# Editing a minibinder against a BLUF domain-containing protein

The target is a BLUF domain-containing protein from Aureimonas glaciei.

Target sequence: MPIRIVYASQVCPYVGRQEMHAIVSLADESNRRDGITGVVAFDEFQVIQVLEGPRDVVEALYDRILKDDRDEGILTLQKHEIETARFPDWTMIERPIADVLMLINDLI

Starting binder sequence: EEVSDDEEEEMDREIELMVREVRRTPSPKANILARILLSGLESVEREHRRGSSESPEEYRRRYFRLLRAFFKLFRELRQ

All structures and changes in binding described here are computed predictions, unconfirmed by measurement.

## Mutant 1: p.Lys72Tyr

The starting binder, our first working design, has no reliable pose, so its Lys72 in helix 3 has no assignable partner. With p.Lys72Tyr installed, it is predicted to be an inferior binder. The pose stays unresolved, leaving no contacts to explain why.

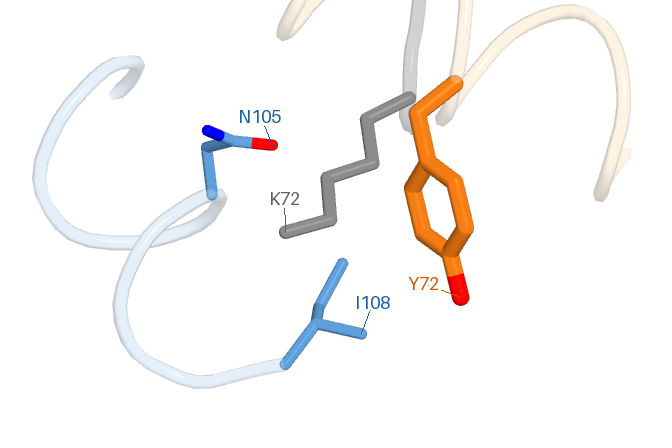
The p.Lys72Tyr edit near target Asn105 and Ile108, with the old side chain gray, the new one orange and target residues blue. In every panel, a dashed line is a polar contact in that particular model; some don't hold up in repeat predictions, and the text doesn't count them.

## Mutant 2: p.Leu33Phe and p.Glu76Gln

Binder Leu33 in helix 2 and Glu76 in helix 3 also lack known partners. If the binder is given these edits, it is expected to bind about as before. No dependable pose emerges, and neither edit is kept.

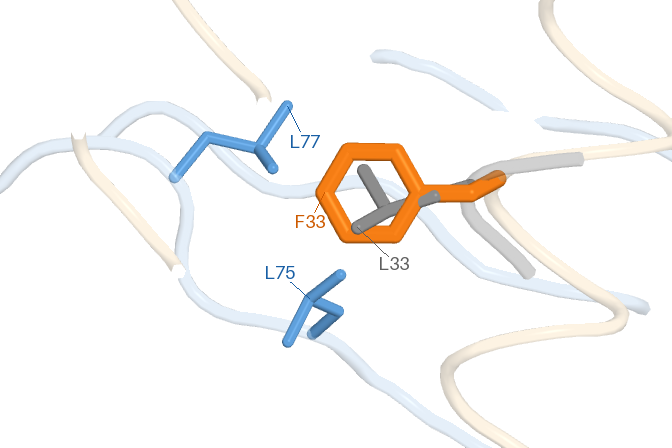
The p.Leu33Phe edit near target Leu75 and Leu77.

## Mutant 3: p.Ile32Leu and p.Ser43Glu

Binder Ile32 and Ser43 lie in helix 2, their contacts likewise unknown. Here the edits raise predicted binding, and this mutant becomes the working design.

A credible pose appears. Binder Leu32 rests on target strand residues Ala8, Ser9 and Gln10. Binder Glu43 lies against target Pro96 and Ile97 and hydrogen-bonds to the backbone of Ile97 and Ala98. Backbone NH groups at the start of a helix suit a carboxylate, which may anchor the binder, though either edit could drive the gain.

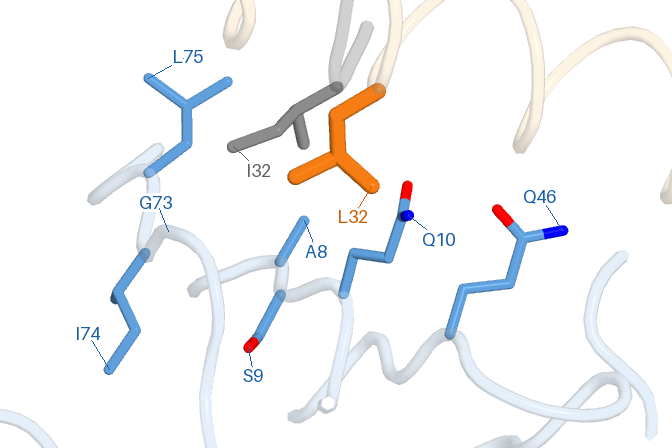
The p.Ile32Leu edit with target Ala8, Ser9, Gln10 and Gln46.

## Mutant 4: p.Lys72Asp and p.Leu77Arg

Binder Lys72 grazes target Asn105 and Ile108, while binder Leu77 meets the target's own Leu77. With both edits installed, an inferior binder is predicted. The pose becomes uncertain. Reversing one charge and placing another against a hydrophobic side chain are both plausible causes.

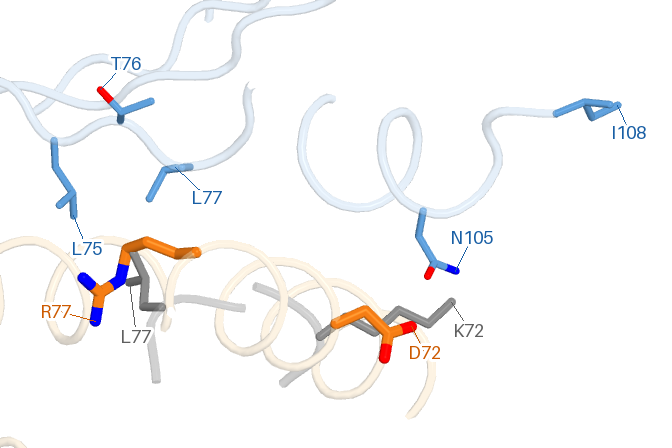
The p.Leu77Arg and p.Lys72Asp edits near target Leu75, Leu77, Asn105 and Ile108.

## Mutant 5: p.Ser39Thr and p.Ala69Ile

Binder Ser39 hydrogen-bonds to target Asp43, and binder Ala69 touches target Asn105. Given these edits, the binder is predicted to bind much the same, so the working design stands.

Binder Thr39 trades the hydrogen bond for packing against target Asp43 and Ile97, and binder Ile69 additionally reaches target Leu101 and Met102. The gains and the loss may cancel.

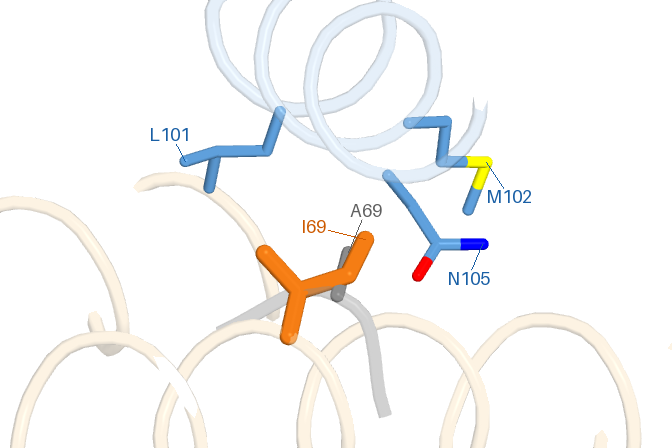
The p.Ala69Ile edit with target Leu101, Met102 and Asn105.

## Mutant 6: p.Ile36Tyr

Binder Ile36, in helix 2, sits against target Gln46 and Leu101, between a strand and a helix. Here p.Ile36Tyr sharply lowers predicted binding and is dropped. No reliable pose survives, suggesting that this site needs a compact, nonpolar side chain.

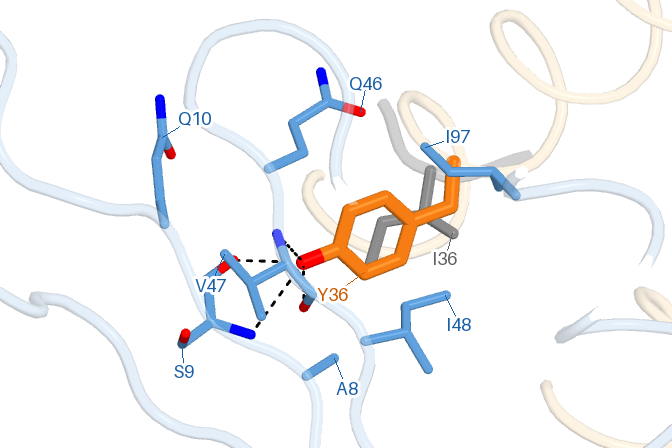
The p.Ile36Tyr edit near target Gln46, Ile48 and Ile97.

## Mutant 7: p.Arg68Ser

Binder Arg68, in helix 3, makes no lasting contact with the target. With p.Arg68Ser installed, the prediction is a superior binder, which becomes the working design.

Binder Ser68 hydrogen-bonds to target Asn105. Elsewhere, binder Ile36 reaches target Ile48, binder Arg62 meets target Met102, and binder Arg65 forms a salt bridge with target Asp106, although binder Leu33 leaves target Leu75. The short polar side chain may let helix 3 settle more snugly.

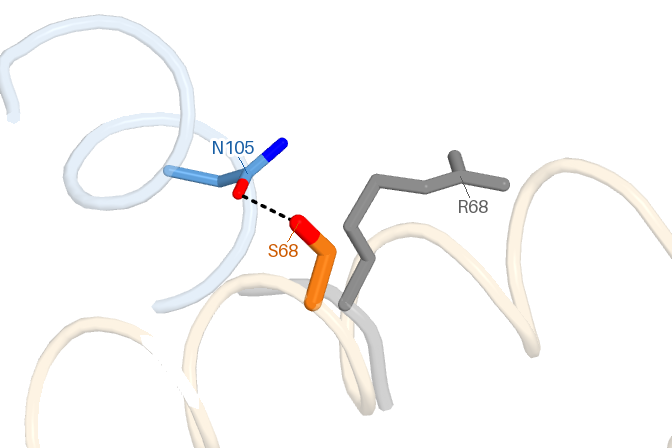
The p.Arg68Ser edit with target Asn105.

## Mutant 8: p.Lys29Gly and p.Arg65Lys

Binder Lys29 leans on target Leu75, and binder Arg65 touches target Met102 while pairing with Asp106. If the binder is given these edits, it is expected to bind the target better. Both enter the working design.

Binder Gly29 only brushes target Leu75, whereas binder Lys65 retains arginine's contacts and adds target Asn105. Lysine may fit that helix better, or removing a charge beside a leucine may help; this mutant cannot separate the two.

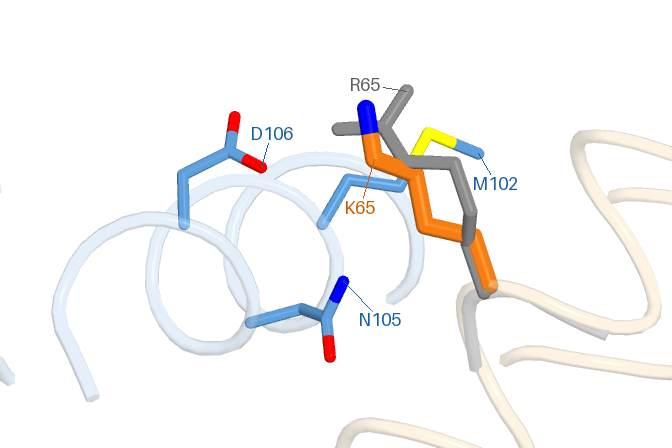
The p.Arg65Lys edit with target Met102, Asn105 and Asp106.

## Mutant 9: p.Leu32Tyr and p.Ser39Tyr

Binder Leu32 covers target Ala8, Ser9 and Gln46, and binder Ser39 hydrogen-bonds to target Asp43. Here the two tyrosines greatly lower predicted binding, and neither is kept.

Binder Tyr32 preserves the packing and even hydrogen-bonds to target Gln46 and the Ser9 backbone. However, binder Tyr39 loses its bond to target Asp43, and binder Ile36 parts from target Gln46 and Ile48. One or both rings may wedge helix 2 away from the sheet.

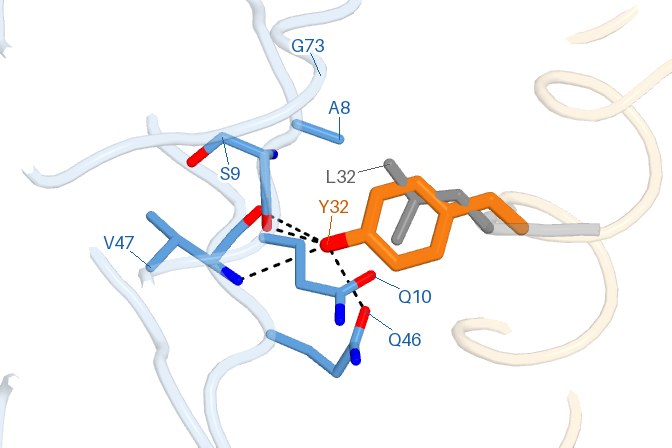
The p.Leu32Tyr edit with target Ala8, Ser9 and Gln46.

## Mutant 10: p.Glu43Gln and p.Leu66Val

Binder Glu43 bonds to the backbone of target Ile97 and Ala98, while binder Leu66 contacts target Ala98, Leu101 and Met102. With these edits installed, a roughly equivalent binder is expected, and the working design stays.

Binder Gln43 keeps the backbone bonds, suggesting that accepting hydrogen bonds matters more than charge. The shorter binder Val66 loses target Met102, perhaps offset by new helix 2 packing on target Ile97.

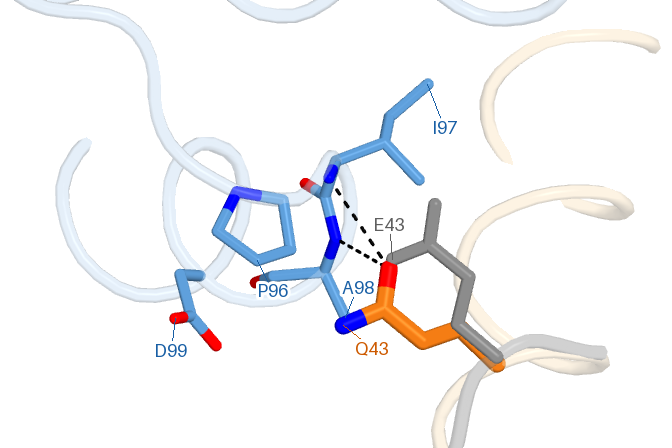
The p.Glu43Gln edit with target Pro96, Ile97 and Ala98.

## Mutant 11: p.Glu43Leu and p.Val44Ala

Binder Glu43 holds the same target backbone, and neighboring Val44 skims target Ala98. Given these edits, the binder is predicted to bind far worse, so both are discarded. The pose can no longer be trusted. Leucine's side chain cannot accept hydrogen bonds, a plausible cause, though the alanine may contribute.

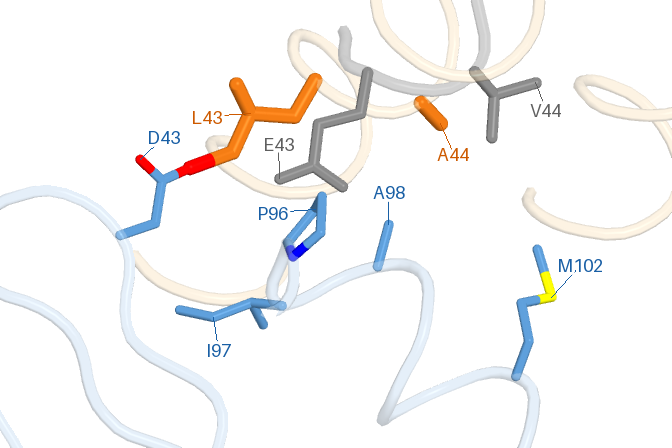
The p.Glu43Leu and p.Val44Ala edits near target Pro96, Ile97 and Ala98.

## Mutant 12: p.Ile36His and p.Lys72Trp

Binder Ile36 nestles among target Gln46, Ile48 and Leu101. Binder Lys72 now lies along target Ile108 and hydrogen-bonds to Asn105 and the backbone of both. Here the edits steeply lower predicted binding and are dropped.

No dependable pose remains. Histidine brings polarity to a largely hydrophobic site, and tryptophan lacks lysine's flexible, charged tip, so either could be responsible.

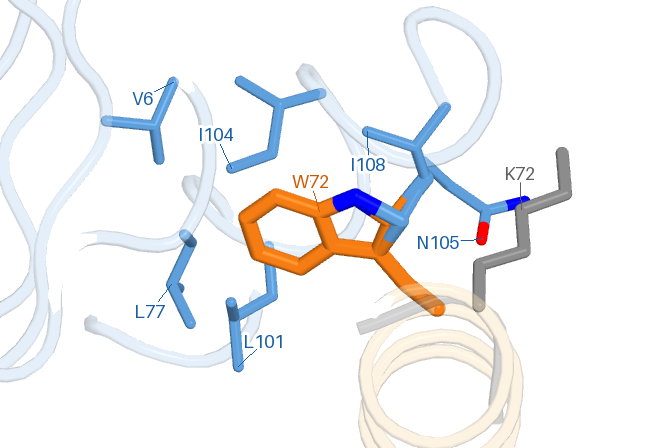
The p.Lys72Trp edit near target Ile104, Asn105 and Ile108.

## Mutant 13: p.Gly29Glu and p.Ile36Gln

Binder Gly29 lightly touches target Leu75, and binder Ile36 occupies its site beside target Ile48 and Leu101. With these edits installed, a much inferior binder is predicted, and neither is kept. The pose is again uncertain. Like tyrosine and histidine, glutamine may be too polar for binder position 36, though the glutamate could also hurt.

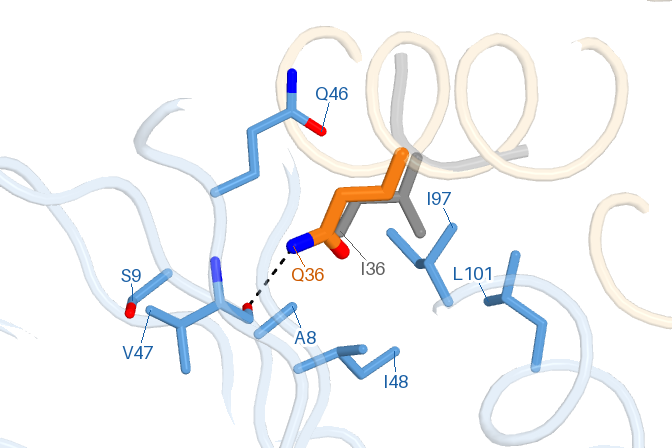
The p.Ile36Gln edit near target Gln46, Ile48 and Leu101.

## Mutant 14: p.Glu1Asn and p.Arg78Thr

Neither binder Glu1, in the opening loop, nor Arg78, in helix 3, keeps contact with the target. If the binder is given these edits, it is predicted to bind better, and this becomes the working design. The new residues make no persistent contact either, so the interface does not explain the gain.

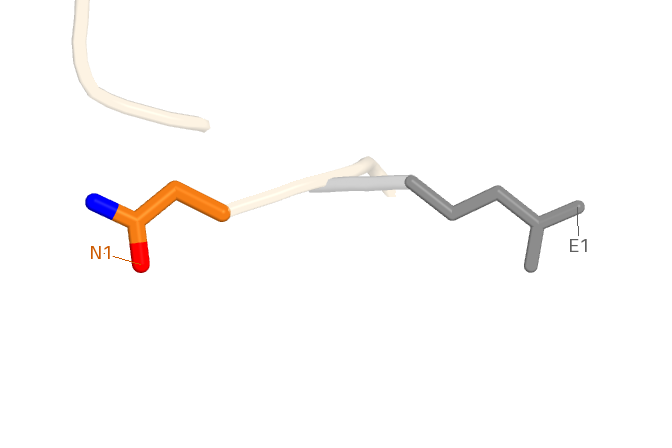
The p.Glu1Asn edit, with the old binder overlaid on the new pose and no target residue near enough to draw.

## Mutant 15: p.Glu43Met and p.Lys72Phe

Binder Glu43 bonds to the backbone of target Ile97 and Ala98, and binder Lys72 to that of target Asn105 and Ile108. Here the edits lower predicted binding by a large margin and are dropped.

Binder Met43 still rests on target Pro96, Ile97 and Ala98, and binder Phe72 on target Ile108, but their hydrogen bonds vanish. Packing apparently cannot replace polar anchoring, though each edit's share is unknown.

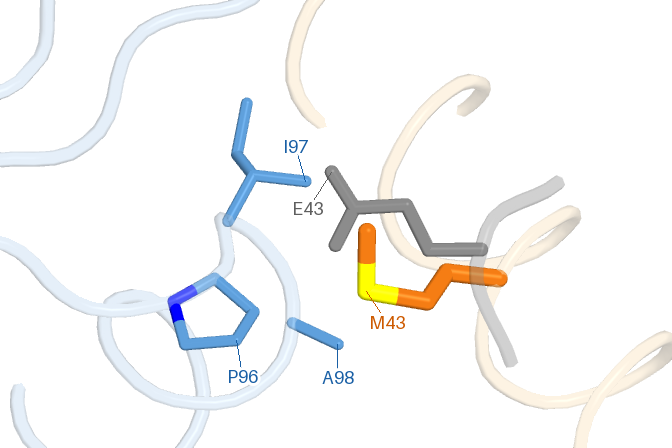
The p.Glu43Met edit with target Pro96, Ile97 and Ala98.

## Mutant 16: p.Leu73Tyr

Binder Leu73 fits against target Leu77, Ile104 and Ile108. With p.Leu73Tyr installed, a far inferior binder is expected, and the edit is dropped.

Tyrosine keeps those partners, but binder Ser68 loses its bond to target Asn105, binder Ala69 leaves target Leu101, and binder Leu33 leaves target Leu77. The larger ring probably displaces the surrounding interface.

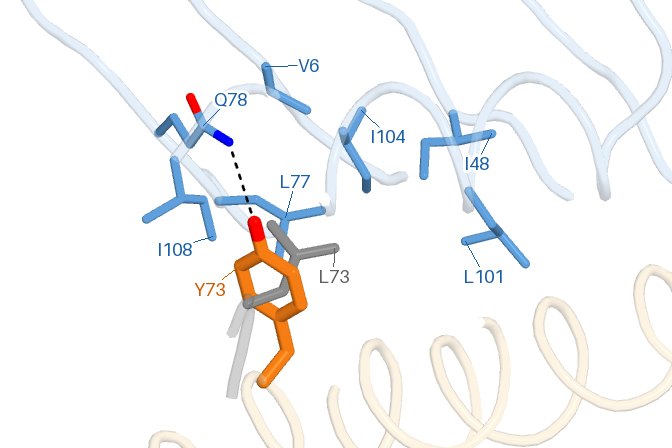
The p.Leu73Tyr edit with target Leu77, Ile104 and Ile108.

## The final design and what the target favors

Mutant 14 is the best design overall, with a confident interface and far better predicted binding than the start. It carries p.Glu1Asn, p.Lys29Gly, p.Ile32Leu, p.Ser43Glu, p.Arg65Lys, p.Arg68Ser and p.Arg78Thr.

Final binder sequence: NEVSDDEEEEMDREIELMVREVRRTPSPGANLLARILLSGLEEVEREHRRGSSESPEEYRRRYFKLLSAFFKLFRELTQ

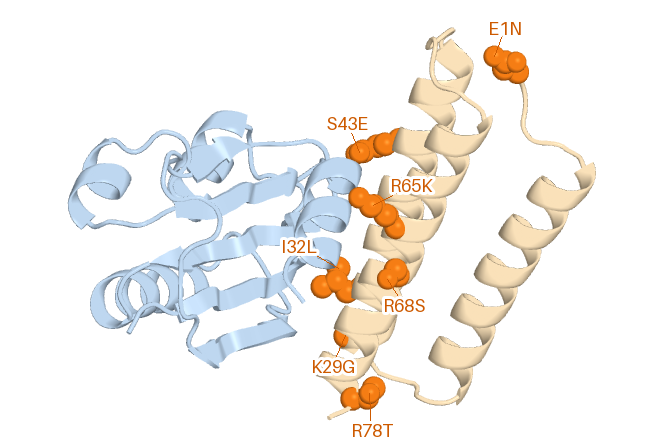
The final complex, with the target pale blue, the binder pale orange and side chains differing from the start as orange spheres.

The predictions favor aliphatic side chains across the target's sheet and adjoining helix. Binder Ile36 meets target Gln46, Ile48 and Leu101, and binder Leu73 meets target Leu77, Ile104 and Ile108. Binder leucines at 32, 33, 66 and 77 extend this surface.

They also favor polar anchors at both ends of that helix. Binder position 43 suits glutamate or glutamine, accepting hydrogen bonds from the backbone of target Ile97 and Ala98. Near the other end, binder Lys72 bonds to target Asn105 and Ile108, and a small Ser68 bonds to target Asn105.

The predictions argue against tyrosine at binder positions 36 and 73 and, less certainly because edits were mostly paired, against polar residues at 36, tyrosines at 32 and 39, nonpolar residues at 43, and replacing Lys72.